M199 is the residue to look at first on this target, Ubiquitin-like-conjugating enzyme ATG10 from Teratosphaeria. It sits on a helix beside M198, with M186, G202 and L203 close by, and together they make a greasy, flexible surface. Charged residues fringe that surface: R187, E195, R218 and R221. Farther along are P73, Y74, C143, Q146 and I147, another largely uncharged stretch.

The binder is an 87-residue helical miniprotein. Its helix 3 lies over the methionines, with F64, L65, I68 and F69 all meeting M199. Its helix 2 runs past M212 and V214, and E26 there forms a salt bridge with R221. Every structure and every binding outcome below is computed from modelled complexes, not measured at the bench.

Target sequence: MDGQTESIEDQRHISRNCFYEAIDDVYQGWAREDYGCGAKGWTNVKIIKSHERYLRISRTIIAGVSTDHLSAPYNEAAAIEDGEDPEALHSVSSEKPETRVDYEIIYSASYQVPVLYLSATPPSGTGLTSLGHIYDLLVPSQCRNQIESMGVMGALSMSEHPITGLPVFFVHPCRTAEAMAEVVQMRGDSLSPAEYLMMWLGLVGPSVGLSMPVELARYVRSVCAALRE

Starting binder, the first incumbent: SEEKAKKWEEILKKYLELLKDGKLNEEEQSEIYKDVQALKAQFPYDKFSPKEQKEFRKLFIEVFLFIIFVIVDDDDDDDDDDDDDDD

Backbone model:
């Protein structure tokens, strides 16, 4: 299993075995939080072991709630505008349903990079959600057109899941290696498997609502610093 | 407009400068990362030209690089008070 040396010879790609090491490192970084703070963004993380190994990351999103947690608290300073007590009624019912979004990071042997797949399970049951609904869940509408035009890696398309064959959404990997080459160039050095995956995640994930937790970034740094000793 | 672009650019470049100076501890770096993610989520891309958008994207990449790889400048990299000890 410890394969090998040219696994990242161009540094813009990652070999299958290095990908397996990288997703193990991400899982261990998430699972090692001492306080159980893994719920800060990622509600669950699993390594799925079937014919191939891949990483699944789950988030729960409440549709229609503020985009940034900045929405409510500010109107008590001078804001009692008279009329009814707005907070007494507001706090009584929070009826926005929660939606689970599952992200799966799966190796592509033909592109030699990870590929990001995702699906959303609506509150009413299982099933795929339309592309427009996914964007409504993950990105404020005022930014949606910009995200679709901004990055070669931010546009979602539909495909078949490479293992189950079911319909899923994904970020097409055709420009991933070129983007990772830019990362390697800006870094000026090669990337370990965990570093590759984390930089890849930082480039691909935010455009579809998958943010890298800071605790995971700290774990990857500490692993990389220990290896350098 | 142009005034808004300068404000956003100043904020992001200030964060990057703090990261590059290497004086932040881990907690401060984590707070910068959270702030940058929040800024990205609210960033009004349609108010900026394509050239400005590209520059902002590069700033985001630099932040990720510093979070993962160059967190504290290695001015205290284990060496100097080492010893060669030339007594």
């Amino acid at each position: 299993m410890d394969g090998q040396t040219e696994s990242i010879e161009d540094q813009r790609h990652i070999s299958r075995n290095c990908f397996y090491e990288a997703i193990d490192d991400v899982y261990q970084g998430w699972a090692r939080e001492d306080y159980g703070c893994g719920a800060k963004g990622w509600t669950n993380v699993k390594i799925i072991k079937s014919h191939e190994r891949y990483l699944r990351i789950s988030r729960t999103i409440i549709a229609g709630v503020s985009t940034d947690h900045l929405s409510a608290p500010y109107n008590e300073a001078a804001a009692i505008e008279d009329g009814e007590d707005p907070e007494a009624l507001h706090s009584v019912s929070s009826e926005k349903p929660e939606t689970r979004v599952d992200y799966e990071i799966i190796y592509s042997a033909s592109y030699q990079v990870p590929v990001l797949y995702l699906s959303a399970t609506p509150p009413s049951g299982t099933g795929l959600t339309s592309l427009g609904h996914i964007y409504d869940l993950l990105v404020p509408s005022q930014c949606r057109n910009q995200i679709e035009s901004m990055g070669v890696m931010g546009a979602l398309s539909m495909s078949e899941h490479p293992i189950t064959g079911l319909p899923v959404f994904f970020v097409h990997p055709c420009r991933t290696a070129e983007a990772m080459a830019e990362v390697v160039q800006m870094r000026g050095d090669s990337l370990s498997p965990a570093e590759y995956l984390m930089m890849w995640l930082g480039l691909v994930g935010p455009s579809v609502g998958l943010s890298m937790p800071v605790e995971l970034a700290r774990y990857v740094r500490s692993v990389c610093a220990a290896l350098r000793e | 407009s142009e005034e808004k672009a300068k404000k956003w650019e100043e904020i992001l470049k200030k964060y990057l400068e703090l990261l590059k100076d290497g004086k932040l501890n881990e907690e401060e770096q984590s707070e910068i990362y959270k702030d940058v993610q929040a800024l990205k989520a609210q960033f009004p891309y349609d108010k900026f030209s394509p050239k400005e958008q590209k520059e902002f994207r590069k700033l985001f990449i630099e932040v990720f690089l510093f979070i993962i790889f160059v967190i504290v400048d290695d001015d205290d990299d284990d060496d100097d008070d080492d010893d060669d000890d030339d007594d």

### Mutant E62D

This replacement is on the binder's helix 3, where E62 has only a marginal contact with target M186. Aspartate keeps the negative charge on a side chain one carbon shorter.

In our computational screen, E62D was predicted to weaken binding severely. The model no longer settles on a trustworthy placement, so there are no new contacts to read. E62 did so little at the interface that its contacts don't explain the size of the drop. The incumbent stays.

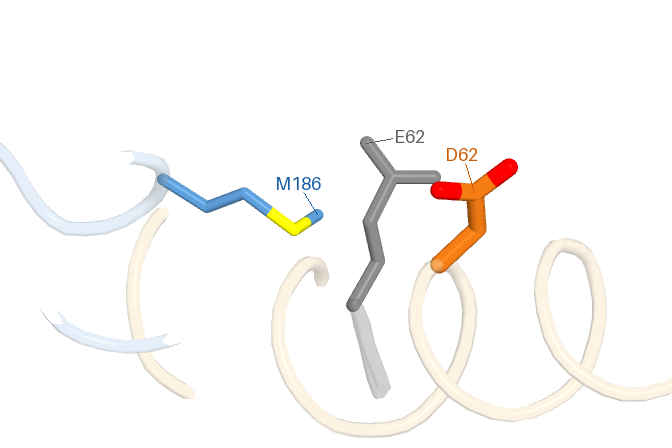
E62D modelled on the earlier design's pose, with the old side chain in gray, the new one in orange and target M186 in blue. In every panel, a dashed line is a polar contact in that particular model; only those that persist from model to model count as bonds in the text.

### Mutant I61V

I61, also on helix 3, rests against target M186 and L203. Valine is still hydrophobic and branched, but one carbon smaller.

I61V is expected to weaken binding by a wide margin. The predicted complex loses its definition, leaving no reliable contacts for V61. A likely reason is that valine fills less of the space between M186 and L203, though that seems a small change for so large a loss. The incumbent stays.

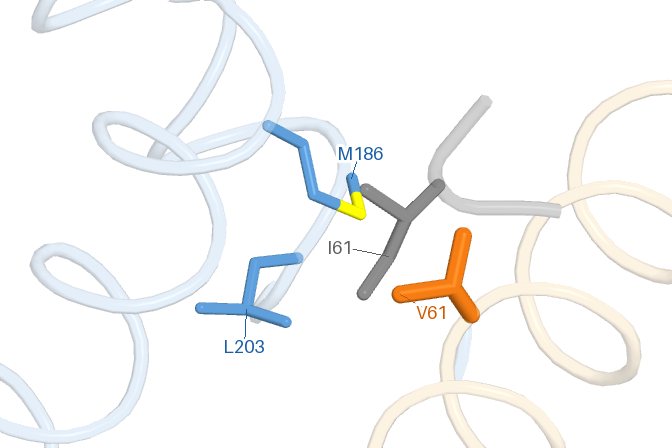
Close-up of I61V with target M186 and L203.

### Mutant Y45N/I68Y

Two replacements arrive together. Y45, in the loop after helix 2, lies against target Q146, and asparagine is smaller and not aromatic. I68, on helix 3, sits against target M198 and M199, and tyrosine brings a bulky ring with a hydroxyl.

Scored Y45N/I68Y. Predicted verdict: a heavy loss. Neither new residue has a dependable position in the model. Y45N gives up an aromatic contact and I68Y puts a larger, more polar group among the methionines; either could plausibly hurt, and this mutant can't separate them. The incumbent stays.

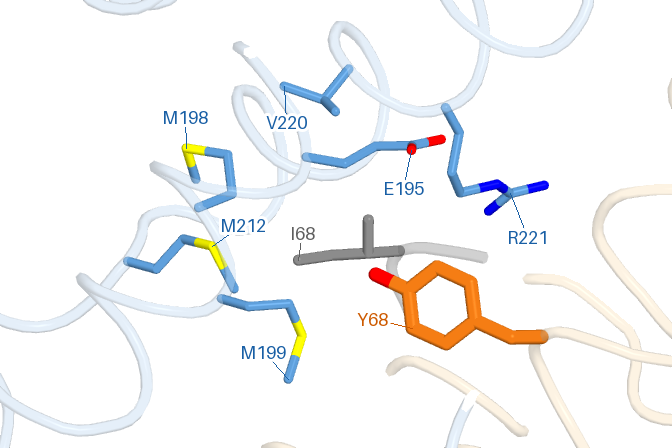
I68Y modelled on the earlier design's pose, near target E195, M198, M199, M212, V220 and R221.

### Mutant E27W

E27 is on helix 2, just brushing target R218. Tryptophan swaps a compact negative charge for a large, neutral aromatic.

Predicted affinity of the binder for the target following E27W, with the incumbent as reference, decreases sharply. No well-defined complex comes out, so W27 has no contacts worth interpreting. The probable reason is charge: an acid suits the neighborhood of a positive arginine, and tryptophan removes it. The incumbent stays.

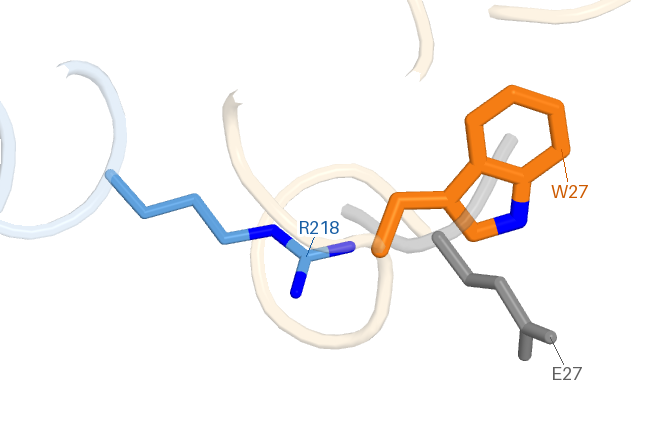
E27W modelled on the earlier design's pose, near target R218.

### Mutant I68A

Back to I68 and its contacts with target M198 and M199, this time on its own. Alanine stays nonpolar but cuts the side chain to a single methyl.

Under I68A, binding to the target is predicted to be much worse. The model can't place the binder with any certainty. The inference here is lost size: alanine is too short to cover the methionines as isoleucine does. The incumbent stays.

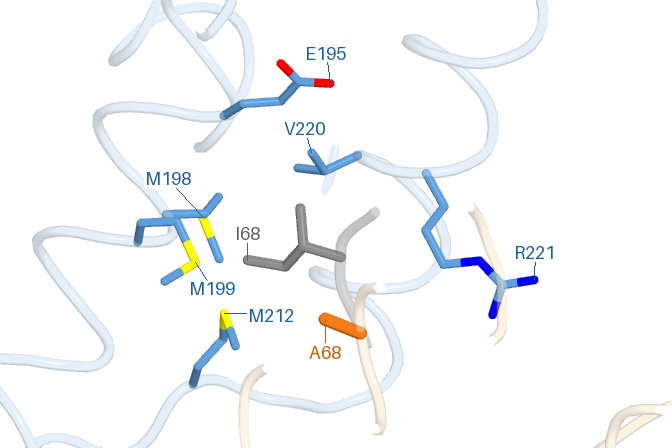
I68A modelled on the earlier design's pose, near target E195, M198, M199, M212, V220 and R221.

### Mutant F69R

F69, near the end of helix 3, touches target R187, L191, E195 and M199. Arginine replaces the aromatic ring with a long, positively charged chain.

In our computational screen, F69R was predicted to weaken binding drastically. The binding mode falls apart in the model, and R69 gets no credible contacts. E195 might have welcomed a positive charge, but R187 would repel one, and L191 and M199 lose a hydrophobic partner. That balance probably explains the result. The incumbent stays.

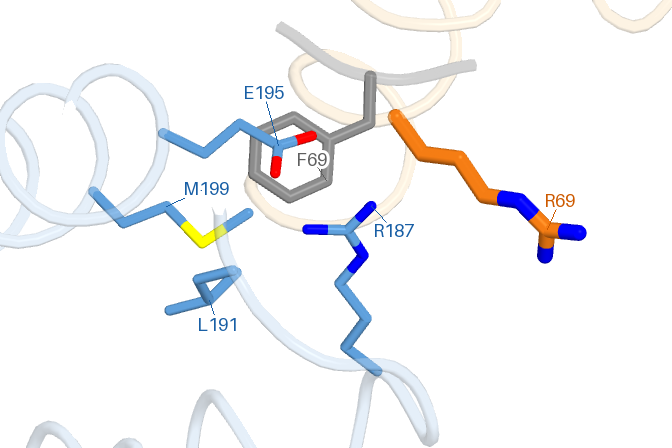
Close-up of F69R with target R187, L191, E195 and M199.

### Mutant F64L

F64 sits mid-helix 3, against target M199 and G202. Leucine is also hydrophobic, but smaller and without the flat ring.

F64L is expected to improve binding. L64 keeps M199 and G202 and adds L203, while the whole pose shifts. Elsewhere the binder's F60 now meets L203 and its I67 meets V214, though I61 lets go of L203. The smaller side chain probably allows a better fit here. F64L is carried forward, and the incumbent now has L64.

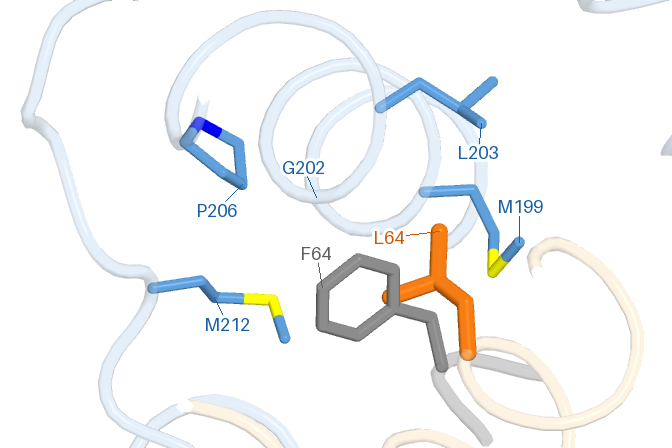
Close-up of F64L with target M199, G202, L203, P206 and M212.

### Mutant Q42I

Q42 is toward the end of helix 2, resting on target C143. Isoleucine is similar in reach but trades the polar amide for a branched hydrocarbon.

Scored Q42I. Predicted verdict: gain. I42 now lies against target Y74 and I147, and the binder's I61 recovers its contact with L203. There are costs: R57 no longer touches E182, and the backbone of F69 loses a hydrogen bond to R221. Greasy against greasy is the likely benefit, as Y74 and I147 offer little to an amide. Q42I is carried forward alongside F64L.

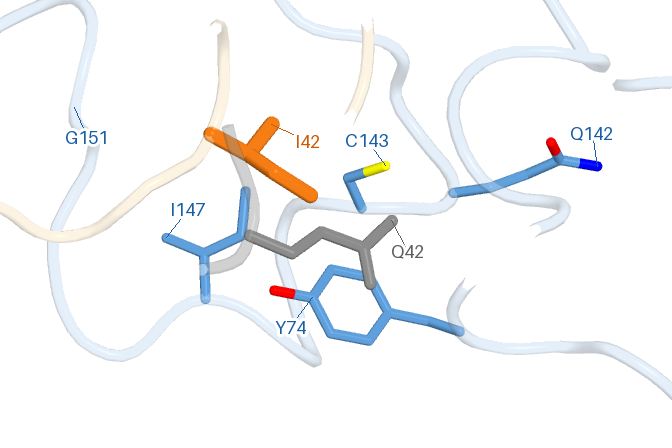
Close-up of Q42I with target Y74, Q142, C143, I147 and G151.

### Mutant Q53F

Q53 is on helix 3 but has no steady contact with the target. Phenylalanine puts a hydrophobic ring where a polar side chain was.

Predicted affinity of the binder for the target following Q53F, with the incumbent as reference, decreases. F53 finds no steady partner on the target either. The binder's R57 picks up A179, which evidently doesn't compensate. The contacts don't explain the loss. The incumbent stays.

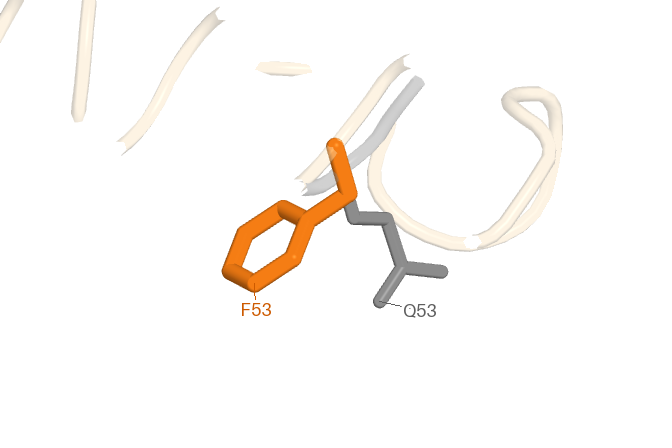
Close-up of Q53F, where no target residue is close enough to be drawn.

### Mutant Y45K

Y45 is the loop residue seen earlier. In the current incumbent it has no lasting contact with the target. Lysine replaces its ring with a flexible, positively charged chain.

Under Y45K, binding to the target is predicted to be worse. K45 makes no lasting contact itself. The binder's V72 gains R221, but F60 loses both G202 and L203. That loss fits the outcome, though the contacts don't show how a change in this loop would cause it. The incumbent stays.

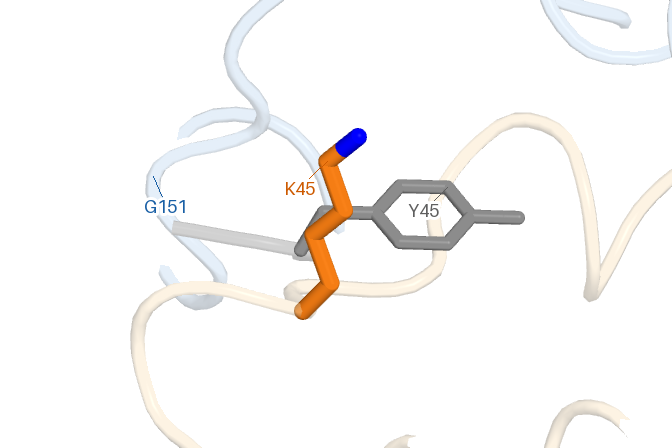
Close-up of Y45K with target G151.

### Mutant D46L

D46, next door in the same loop, also lacks a steady target contact. Leucine removes its negative charge and adds a hydrophobic side chain.

In our computational screen, D46L was predicted to weaken binding. L46 only grazes target M150, and the pose moves. The binder's Y33 side chain gains a hydrogen bond to the backbone of M212, and Y45 reaches V139 and I147. In exchange, I42 loses I147 and F60 loses G202 and L203. A plausible reading is that the leucine earns too little to pay for the hydrophobic contacts given up elsewhere. The incumbent stays.

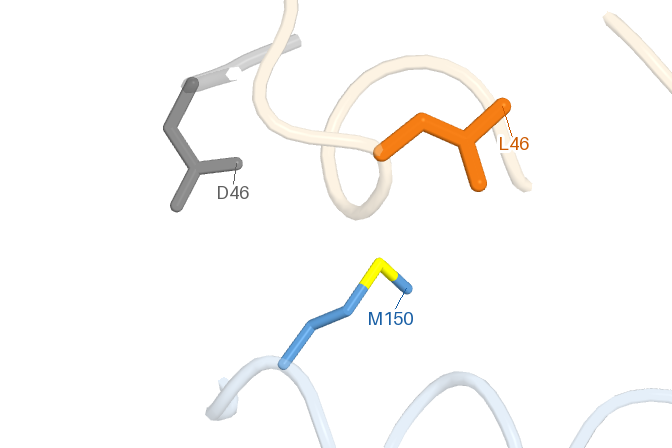
Close-up of D46L, with the old binder laid onto the new pose, near target M150.

### Mutant Y33F/I71F

Another pair. Y33, on helix 2, lies against target M212 and V214, and phenylalanine simply drops its hydroxyl. I71, in the tail after helix 3, touches target R218, and phenylalanine makes it aromatic.

Y33F/I71F is expected to improve binding. F33 keeps the same neighbors. F71 covers both R218 and R221, and its backbone hydrogen-bonds to R221. The binder's E26 gains R218, Y45 gains G151, and the Q37 side chain switches its hydrogen bond from S211 to the backbone of M212. Lost are the Q29 hydrogen bond to R218 and the I42 contact with I147. A flat ring can stack well on arginine, so F71 may be helping, but the pair was never split. Both replacements are carried forward.

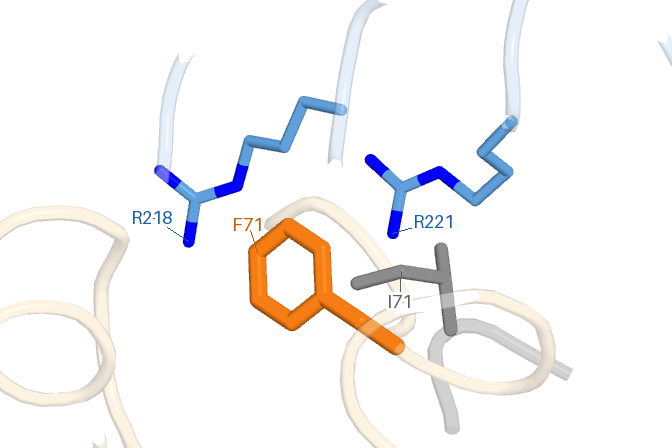
Close-up of I71F with target R218 and R221.

### Mutant I68W

I68 once more, now touching target M198, M199 and M212. Tryptophan is the largest hydrophobic option.

Scored I68W. Predicted verdict: a heavy loss. W68 holds on to M198 and M199 but trades M212 for A217, and the pose shifts. The binder's E26 loses R218, Q37 loses P206 and Y45 loses G151. Excess bulk is the likely culprit, pushing good contacts out of place. The incumbent stays.

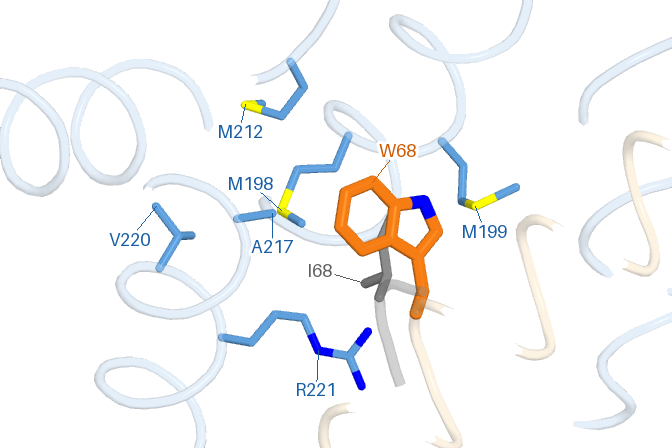
Close-up of I68W with target M198, M199, M212, A217, V220 and R221.

### Mutant L64F

This puts back the original phenylalanine at position 64, in a binder that has since changed elsewhere. L64 currently touches target M199, G202 and L203.

Predicted affinity of the binder for the target following L64F, with the incumbent as reference, decreases sharply. The model loses its grip on the complex, so F64 has no contacts to report. This agrees with the earlier F64L result: the spot seems to prefer leucine's smaller size. The incumbent stays.

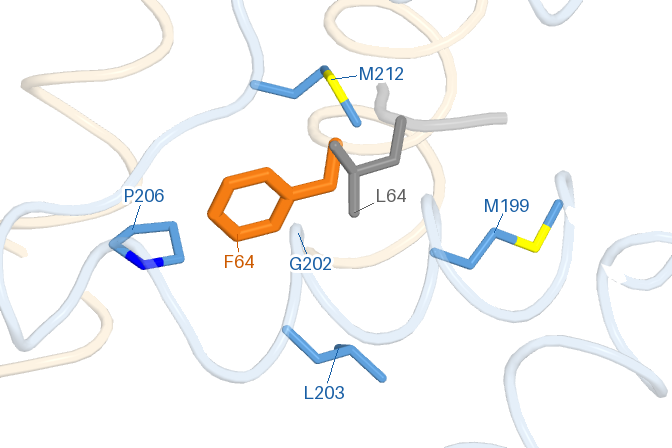
Close-up of L64F with target M199, G202, L203, P206 and M212.

### Mutant V72L

V72 follows F71 in the tail and makes only glancing contact with target R221. Leucine is one carbon larger and equally nonpolar.

Under V72L, binding to the target is predicted to be far worse. No dependable pose emerges. With so slight a contact to begin with, the interface offers no clear reason. The incumbent stays.

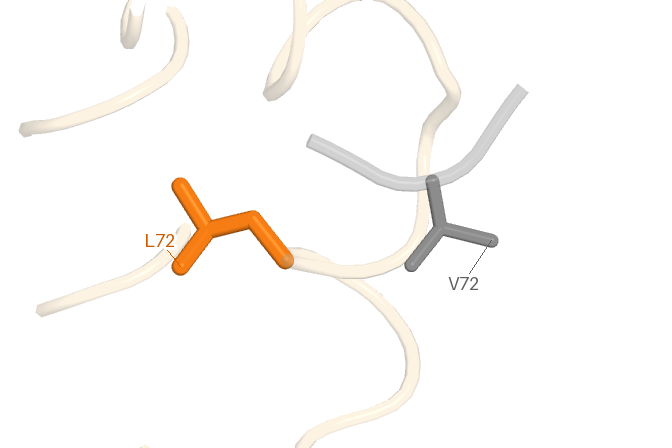
V72L modelled on the earlier design's pose, where no target residue is close enough to be drawn.

### Where it ends up, and what this target wants

The overall best is the mutant carrying F64L, Q42I, Y33F and I71F together, predicted to bind far better than the starting design.

Final binder: SEEKAKKWEEILKKYLELLKDGKLNEEEQSEIFKDVQALKAIFPYDKFSPKEQKEFRKLFIEVLLFIIFVFVDDDDDDDDDDDDDDD

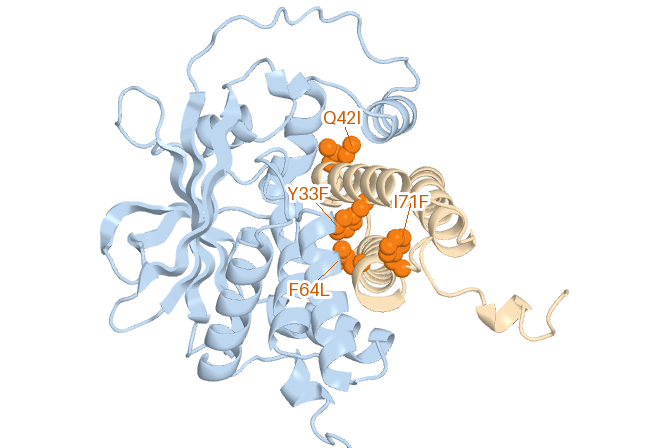
The whole final complex, with the target in pale blue, the binder in pale orange and the side chains that differ from the start as orange spheres.

The predictions favor a helix 3 with mid-sized hydrophobics facing M186, M198, M199 and L203. At 64, leucine beats phenylalanine in both backgrounds tried. At 68, isoleucine is the one to keep: alanine and tryptophan each fail alone, and tyrosine failed alongside Y45N. I61 didn't tolerate even valine. F69 should stay hydrophobic, since arginine does badly beside R187.

On helix 2, a hydrophobic residue at 42 suits the stretch around Y74 and C143. Phenylalanine at 33 sits well against M212 and V214, and phenylalanine at 71 covers R218 and R221, but those two were only tested together. Acids belong near the arginines: E26 pairs with R218 in the final model, and replacing E27 with tryptophan was costly.

Around the edges, the final model has K47 pairing with E81, R57 with E182, and D46 hydrogen-bonding to S149. Leave the 45–46 loop alone, since no replacement there helped. Be wary, too, of quiet positions such as E62, Q53 and V72, where the predictions penalize changes that the contacts can't explain.